# A nanobody on the helical face of a ParE toxin

Asp20 is the residue to notice first on this target. It is an acidic side chain on a helix, with the apolar Leu24 close by, so a binder here has to satisfy a negative charge and cover greasy surface at once. The target is the toxin ParE1/3/4 from Mesorhizobium, a member of a family known from bacterial toxin–antitoxin systems. The sequence may be one domain of it.

Target: MAYKVTYRPLAVGDLDRIYDFIALDSAERAFSYVSRIRDHCDKLSEMPERGVPRDDLAPGVRTLSFERRVLIAYRVDHNAVRIVRVFYAGQDFPSEWVES

Asp16 adds a second acid. Around the pair lie Val12, Leu15, Tyr19, Ala23, Phe31, Val34, Ser35 and Arg38, all on helices, and Tyr7 on a strand.

The binder is a nanobody, numbered sequentially along the chain shown rather than by an antibody scheme.

Starting nanobody: QVQLQESGGGLVQPGGSLRLSCAASGSLFRVYDLGWYRQAPGKQREQVATILSNGSTKYADSVKGRFTISRDNAKNTVYLQMNSLKPEDTAVYYCNAKRFRVLGPNPESWGQGTQVTVSS

Modelled complex:
Amino acid sequence: MAYKVTYRPLAVGDLDRIYDFIALDSAERAFSYVSRIRDHCDKLSEMPERGVPRDDLAPGVRTLSFERRVLIAYRVDHNAVRIVRVFYAGQDFPSEWVES
Amino acid sequence: QVQLQESGGGLVQPGGSLRLSCAASGSLFRVYDLGWYRQAPGKQREQVATILSNGSTKYADSVKGRFTISRDNAKNTVYLQMNSLKPEDTAVYYCNAKRFRVLGPNPESWGQGTQVTVSS
Repeated sequence: MAYKVTYRPLAVGDLDRIYDFIALDSAERAFSYVSRIRDHCDKLSEMPERGVPRDDLAPGVRTLSFERRVLIAYRVDHNAVRIVRVFYAGQDFPSEWVES
Repeated sequence: QVQLQESGGGLVQPGGSLRLSCAASGSLFRVYDLGWYRQAPGKQREQVATILSNGSTKYADSVKGRFTISRDNAKNTVYLQMNSLKPEDTAVYYCNAKRFRVLGPNPESWGQGTQVTVSS
């Protein structure tokens, strides 16, 4: 029934970069913010097709926004949601899709 | 991970001063918490001074008022200014760097150390 939510290596690095950026001002706010991003991703376990299909980025990719500043890119497999990228604040989508 | 290289150690008389430098290779230096540790022969490594990514500092009681830690994010370097040196400060001094990771263990890196000897 519920999908397992997992994070691919580039998505892990993306989350670290978001934490690091905010932590320059406040480690407490940085931790809280990335925790809320992770909570938002966890909701995909019950609703894996909640995000918008984005086959224009890469076949099978979906995106989900968080607070209009974060774009979560993921794929849905049989038993899992795989978070492949997490884009933050004004990042343009790359002309060539890169995921791990 | 960052790689760390200390410099600036040497022989100095009691009451003298030294400035240690630790150069870091790699990106994102500004997000690391940095520190200086020391180890005298036969003793455990002990914290001397730390400086967080936000600039906050902490010192061991034995060095307060004599040592100052600082960082230069443009040069990827952390410094330890050591004044009023005592023979008890004789040790190998090590640079340390730590950072937080969202989904993993927090990495920690150490330099190879630089010898500081305080004797007449």

In the starting model, Arg30 and Val31 of CDR1 met Leu24 and Asp20. In CDR3, Arg99 and Arg101 formed salt bridges with Asp20 and Asp16, while Phe100, Val102 and Leu103 covered the apolar surface between Tyr7 and Phe31.

Nothing described here was made or tested in a laboratory: the structures, and every effect on binding, are predictions. Each variant was compared with the parent, the best design up to that point, and replaced it only by ranking better.

## CDR3 and CDR2 against the helices

The first variant carried L103Y. In the parent, Leu103 of CDR3 packed against the target's Tyr7, Val12 and Arg38. The variant ranked far worse, and the parent stayed. The model gave no trustworthy placement for Tyr103, so there are no new contacts to read. Tyrosine's greater bulk and its polar hydroxyl may suit this largely apolar spot poorly.

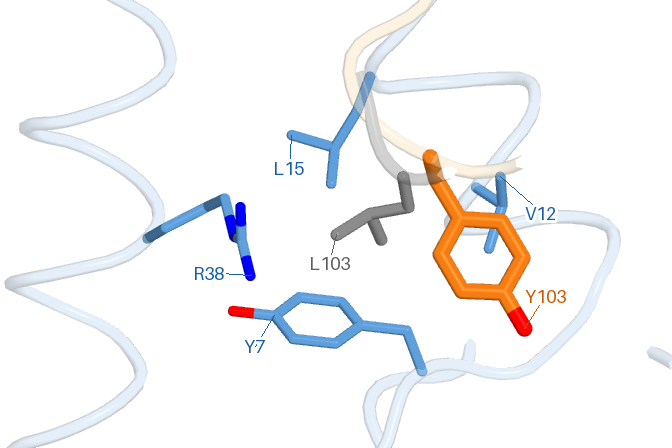
L103Y laid onto the earlier design's pose, with the old side chain in gray, the new one in orange and the target's Tyr7, Val12, Leu15 and Arg38 in blue. Only one of the repeated predictions is pictured each time, with dashes for its possible hydrogen bonds; the text goes by what most predictions agree on, which may be fewer bonds.

Next came N54D, in CDR2, where Asn54 had no lasting contact with the target. The variant ranked level with the parent, which was kept. Asp54 only grazed the stretch from Ala23 to Ala27. Such light contact probably contributes little either way.

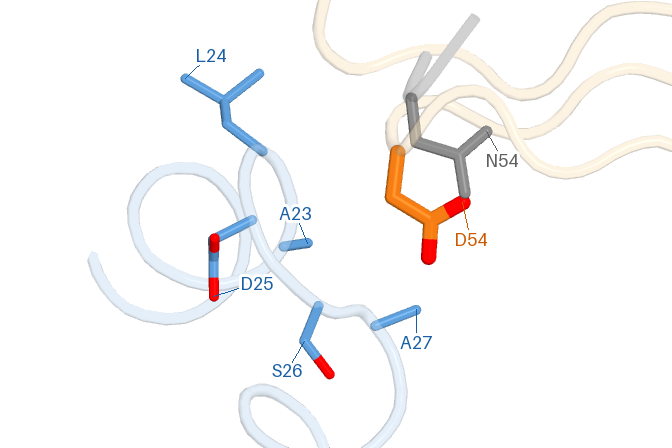
N54D, shown with the target's Ala23, Leu24, Asp25, Ser26 and Ala27.

The edit F100I followed, in CDR3. Phe100 had packed on Tyr19 and Phe31. This variant also ranked about even with the parent, so the edit was not carried forward. Ile100 kept Phe31 but lost Tyr19, and the pose shifted. Leu28 now packed on Asp20, and the Arg30 side chain hydrogen-bonded to the backbone of Ala23 and Leu24. In exchange, Arg101 no longer packed on Asp16, and Val102 lost Leu15 and its backbone hydrogen bond to Asp16. Isoleucine is smaller but still apolar, and the gains and losses may have roughly cancelled.

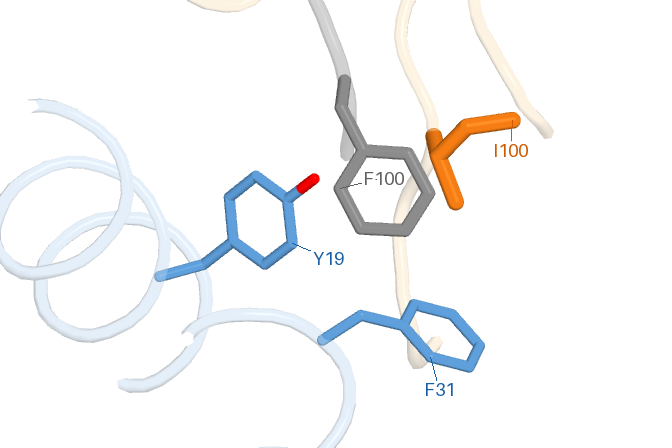
F100I, shown with the target's Tyr19 and Phe31.

Three CDR3 edits then arrived together: R99K, V102F and L103M. Arg99 had held a salt bridge with Asp20. Val102 had packed on Leu15, Asp16, Tyr19 and Val34, with its backbone hydrogen-bonded to Asp16, and Leu103 had covered Tyr7, Val12 and Arg38. The variant ranked far better and became the new parent.

Lys99 kept the salt bridge. Phe102 packed on Tyr7, Leu15, Val34 and Arg38, its backbone hydrogen-bonding to Asp16 and Arg38, while Met103 stayed on Tyr7 and Val12. In CDR1, Leu28 gained Asp20, Arg30 bonded to the backbone of Leu24, and Val31 moved from Asp20 to Ala23. Arg101 lost its contacts with Asp16, including the salt bridge. The larger aromatic at 102 may have helped by covering more apolar surface, but the three edits cannot be separated.

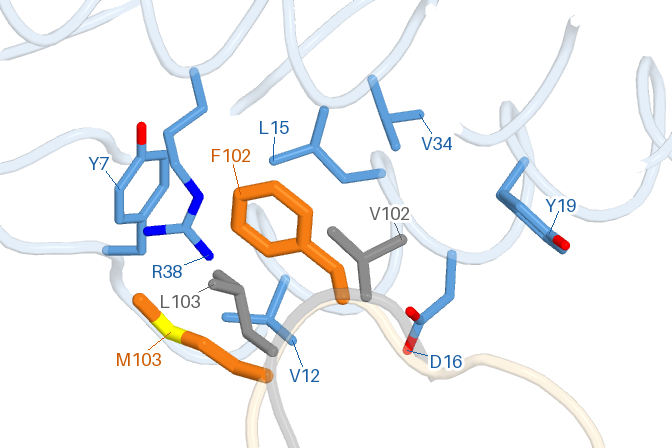
V102F and L103M, shown with the target's Tyr7, Val12, Leu15, Asp16, Tyr19, Val34 and Arg38.

## CDR1 beside Asp20 and Leu24

In CDR1, R30L replaced an arginine whose side chain hydrogen-bonded to the backbone of Leu24. The variant ranked worse, and the parent was retained. Leu30 did pack on the Leu24 side chain, but leucine cannot make a side-chain hydrogen bond, and that loss probably outweighed the apolar contact.

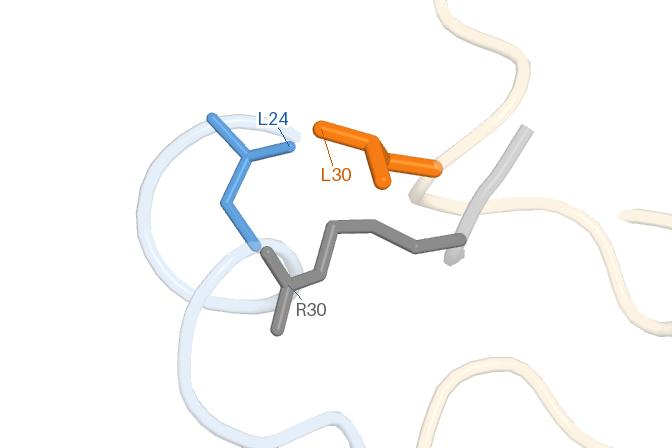
R30L, shown with the target's Leu24.

The next variant carried L28Q. Leu28 had packed on both Asp20 and Leu24. The result was far worse than the parent, which remained in place. Gln28 merely brushed Asp20. The disturbance spread: Arg30 lost its bond to the Leu24 backbone, Val31 lost Ala23, and Lys99 lost its salt bridge with Asp20. Polar glutamine is likely a poor substitute for leucine against Leu24.

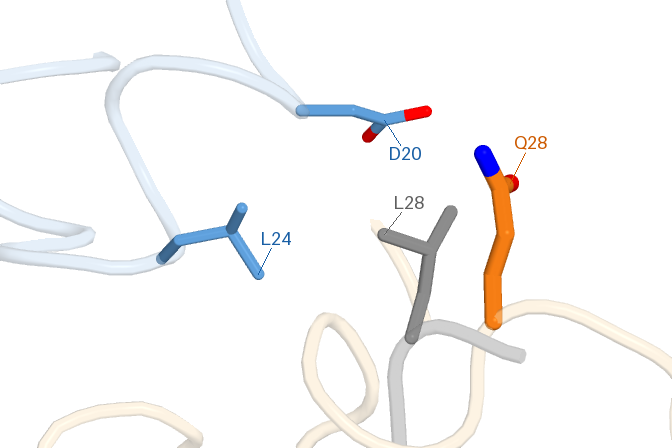
L28Q, shown with the target's Asp20 and Leu24.

L28R, N54T and F100P were then combined. Leu28 had been packing on Asp20 and Leu24, Asn54 was now hydrogen-bonded to the target's Glu28, and Phe100 lay against Tyr19, Phe31 and Val34. The variant ranked far below the parent, and none of the edits was kept. No reliable pose emerged for the new residues. Losing the aromatic ring at 100 is one plausible cost, but the blame cannot be divided among the three.

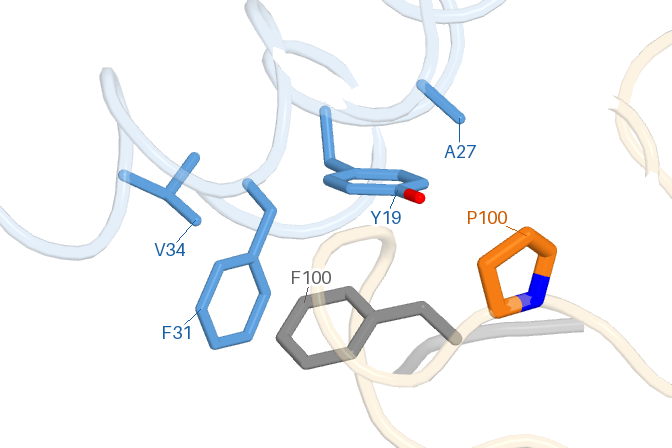
F100P laid onto the earlier design's pose, shown with the target's Tyr19, Ala27, Phe31 and Val34.

V31L came next. Val31 had packed on Ala23 and Leu24. This variant ranked better and took over as the parent. Leu31 held both residues and added Asp20. Nearby, Arg101 regained packing on Asp16, and Phe102 exchanged Tyr7, Leu15 and its backbone bond to Arg38 for Tyr19 and Phe31. Leucine's slightly larger apolar side chain probably covers this patch more fully than valine's.

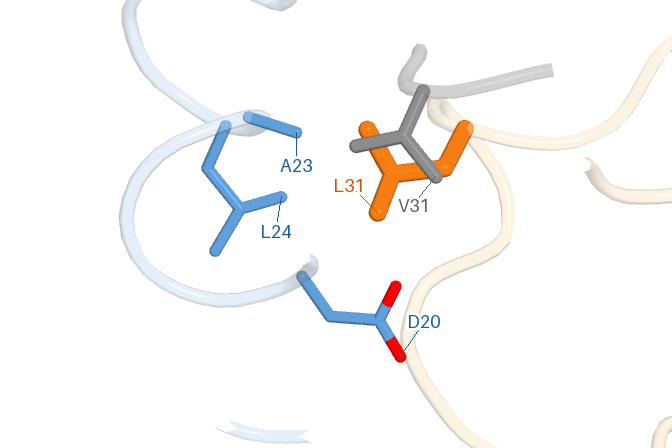
V31L, shown with the target's Asp20, Ala23 and Leu24.

With Leu31 in place, L28R was tried alone. Leu28 again packed on Asp20 and Leu24. The variant ranked worse, and the parent stood. Despite its positive charge, Arg28 made only slight contact with Asp20, and Leu24 was lost. Asn54 bonded to Glu28 and Phe100 reached Val34, but Arg101 lost its packing on Asp16, and Phe102 traded Tyr19 and Phe31 for Tyr7. The apolar contact with Leu24 seems to matter more here than an added charge.

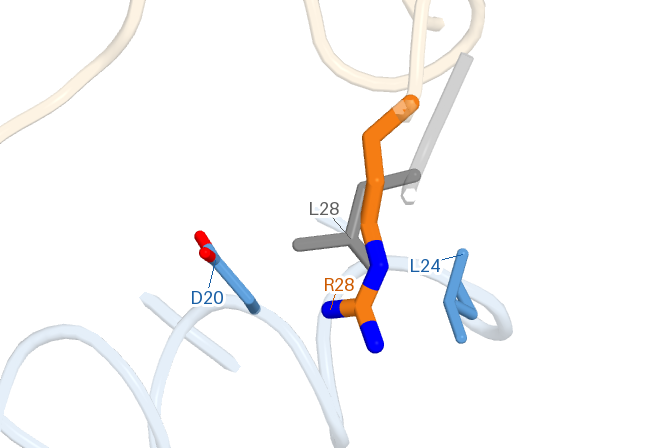
L28R, shown with the target's Asp20 and Leu24.

R30K changed the arginine that both packed on Leu24 and hydrogen-bonded to its backbone. The variant matched the parent in rank, so the parent was not replaced. Lys30 kept the hydrogen bond but not the packing. Retaining a side chain that can make that bond may be enough.

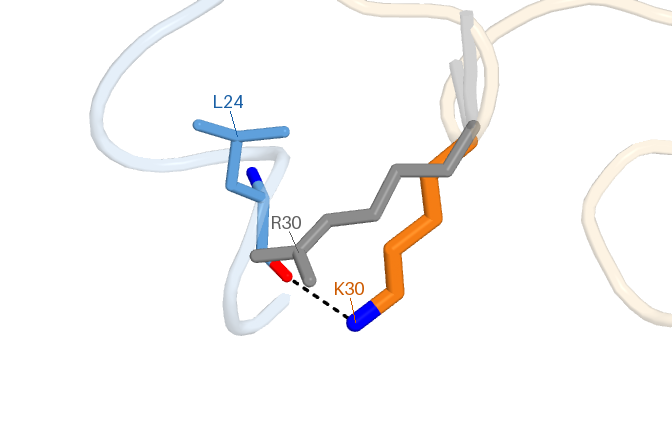
R30K, shown with the target's Leu24.

## CDR2 and the middle of CDR3

K58N lies in CDR2, where Lys58 had no settled contact with the target. The variant was on a par with the parent, which carried on unchanged. Asn58 found no lasting contact either, which fits the lack of effect.

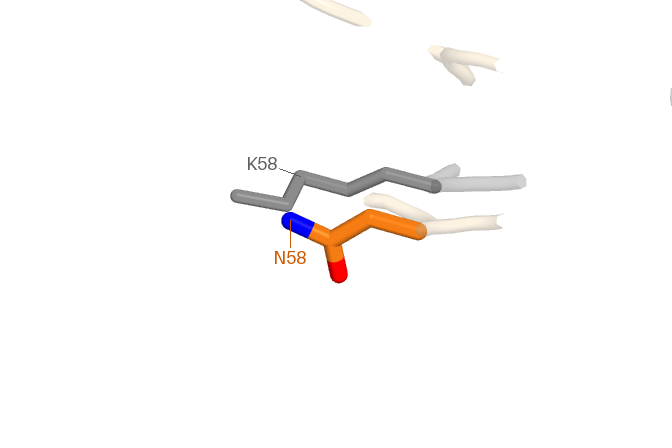
K58N, with no target residue close enough to be drawn.

M103K returned to CDR3. Met103 had packed on Tyr7, Val12, Leu15 and Asp16, with its backbone hydrogen-bonded to Asp16. The variant ranked far worse, leaving the parent in place. Lys103 kept only Val12. Phe102 regained Tyr7, Leu15 and its backbone bond to Arg38 but lost Tyr19, while Leu28 lost Leu24 and Arg101 lost its packing on Asp16. A charged lysine is probably costly among these apolar neighbors.

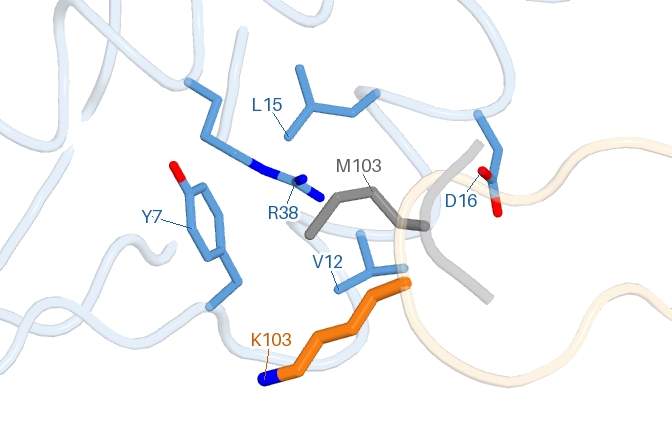
M103K, shown with the target's Tyr7, Val12, Leu15, Asp16 and Arg38.

The following variant joined L28E, L31I and F102E. Leu28 had touched Asp20 and Leu24, and Leu31 those two plus Ala23. Phe102 had packed on Tyr19, Phe31, Val34, Ser35 and Arg38, its backbone bonded to Asp16. The variant fell far below the parent, which was kept. None of the three new residues could be placed with confidence. Two added negative charges near Asp16 and Asp20 may have been unfavorable, though the separate contributions are unknown.

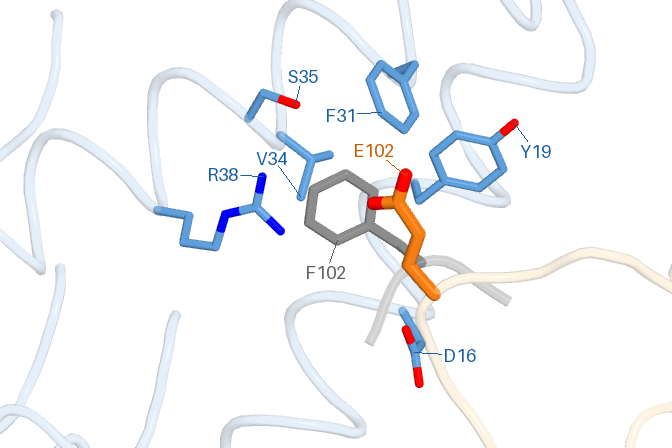
F102E laid onto the earlier design's pose, shown with the target's Asp16, Tyr19, Phe31, Val34, Ser35 and Arg38.

F100N replaced the phenylalanine packed on Tyr19 and Phe31. It ranked far worse, and Phe100 stayed in the parent. Asn100 just skimmed Tyr19 and Asp20, with Phe31 lost. Asparagine is small and polar, and probably cannot replace the apolar cover.

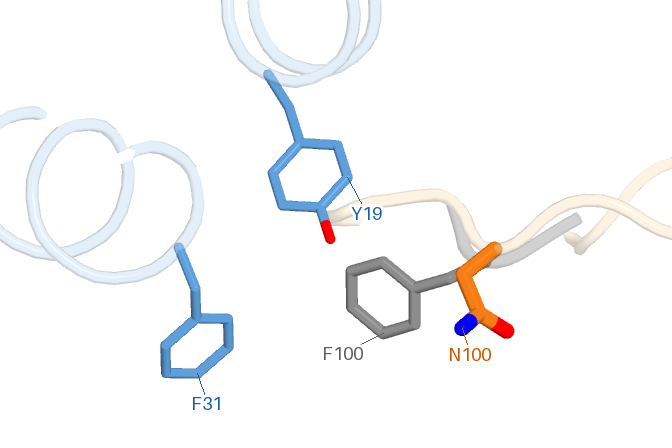
F100N, shown with the target's Tyr19 and Phe31.

R30F, F102R and M103Y were introduced together. Arg30 had packed on Leu24 and bonded to its backbone, Phe102 had covered the surface from Tyr19 to Arg38, and Met103 had sat on Tyr7, Val12, Leu15 and Asp16. The variant ranked far worse, and the parent was unchanged. The predicted placement of all three was too uncertain to interpret. Tyrosine at 103 had already done badly alone in the starting design, but the share of each edit here is unresolved.

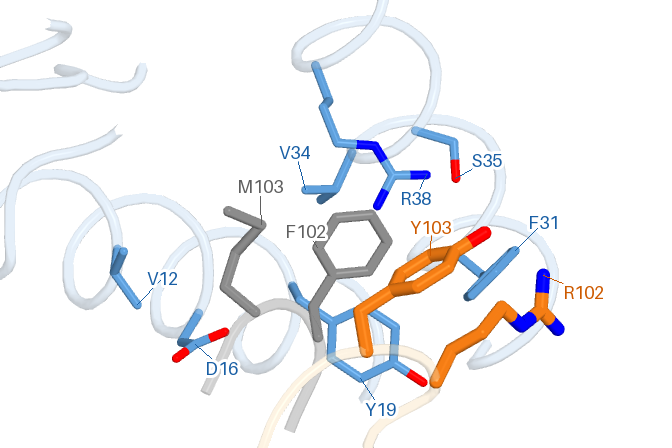
F102R and M103Y laid onto the earlier design's pose, shown with the target's Val12, Asp16, Tyr19, Phe31, Val34, Ser35 and Arg38.

## Late CDR3 and position 99

P107L sits late in CDR3, where Pro107 had no steady contact with the target. The variant ranked better and became the parent. Leu107 did not touch the target steadily either. The one recorded gain was elsewhere, a salt bridge between Arg101 and Asp16. How the edit might favor it is not clear from the contacts.

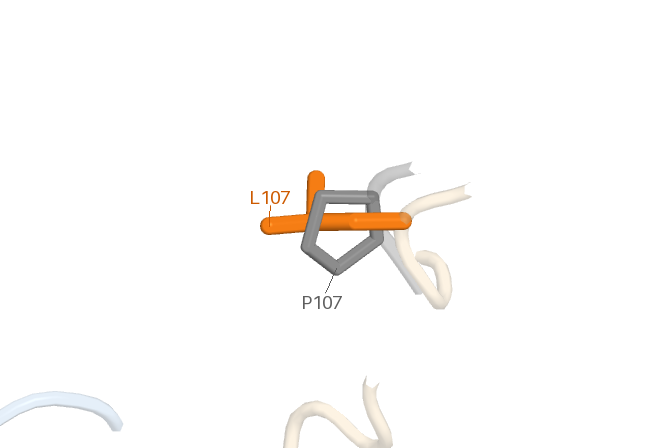
P107L, with no target residue close enough to be drawn.

K99G removed the lysine that formed the salt bridge with Asp20. The variant ranked far worse, and Lys99 remained. Gly99 had no dependable pose. Glycine has no side chain with which to answer the acid, which is the likeliest reason for the drop.

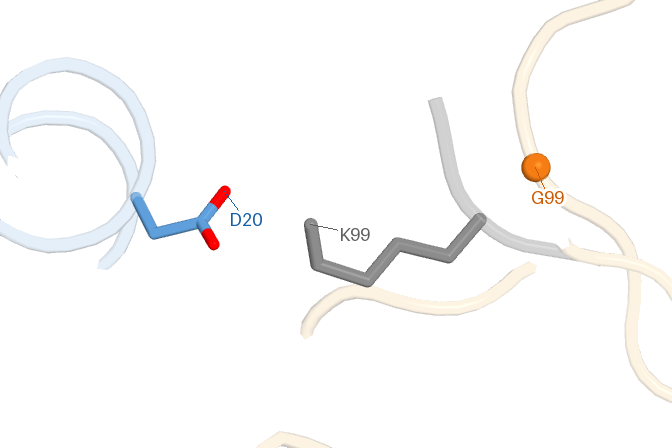
K99G laid onto the earlier design's pose, shown with the target's Asp20.

## The best design

The best design carried R99K, V102F, L103M, V31L and P107L, and was predicted to rank far better than the start.

Best nanobody: QVQLQESGGGLVQPGGSLRLSCAASGSLFRLYDLGWYRQAPGKQREQVATILSNGSTKYADSVKGRFTISRDNAKNTVYLQMNSLKPEDTAVYYCNAKKFRFMGPNLESWGQGTQVTVSS

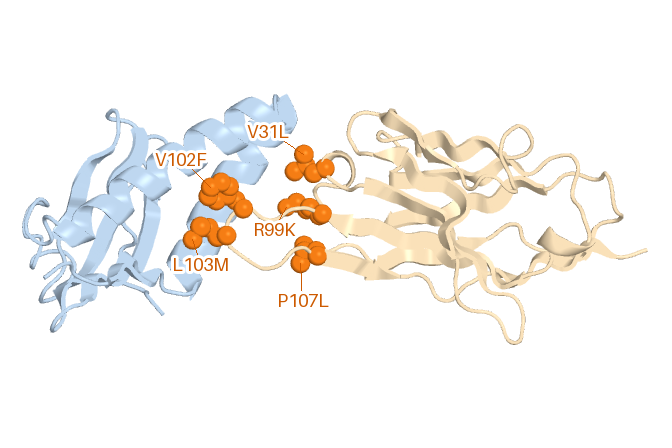
The whole final complex, target in pale blue and binder in pale orange, with the side chains that differ from the start as orange spheres.

## What this target wants from a binder

The predictions favor a positive charge facing Asp20. Arginine and lysine at 99 both held the salt bridge, and glycine fell far. Arg101 can play a similar part at Asp16, though its contacts came and went, and it was never edited.

In CDR1, they favor leucine at 28, against Leu24 and Asp20. Glutamine and arginine each ranked lower there. Leucine beat valine at 31, while isoleucine was seen only in a failed combination. Position 30 wants a side chain that can hydrogen-bond to the backbone of Leu24: arginine and lysine ranked level, and leucine did worse.

In CDR3, position 100 needs apolar bulk over Phe31. Phenylalanine served throughout and isoleucine matched it in the starting design, but asparagine did not. Phenylalanine at 102 and methionine at 103 arrived together with R99K in a large improvement, so their individual worth is unproven. At 103, tyrosine and lysine each ranked far worse alone, which favors an unbranched or branched aliphatic-like side chain such as methionine or leucine. Glutamate and arginine at 102 appeared only in failed combinations, so caution about charge there is reasonable but not established.

Positions 54 and 58 tolerated their single edits without gain. Leucine at 107 was favored for reasons the contacts leave open.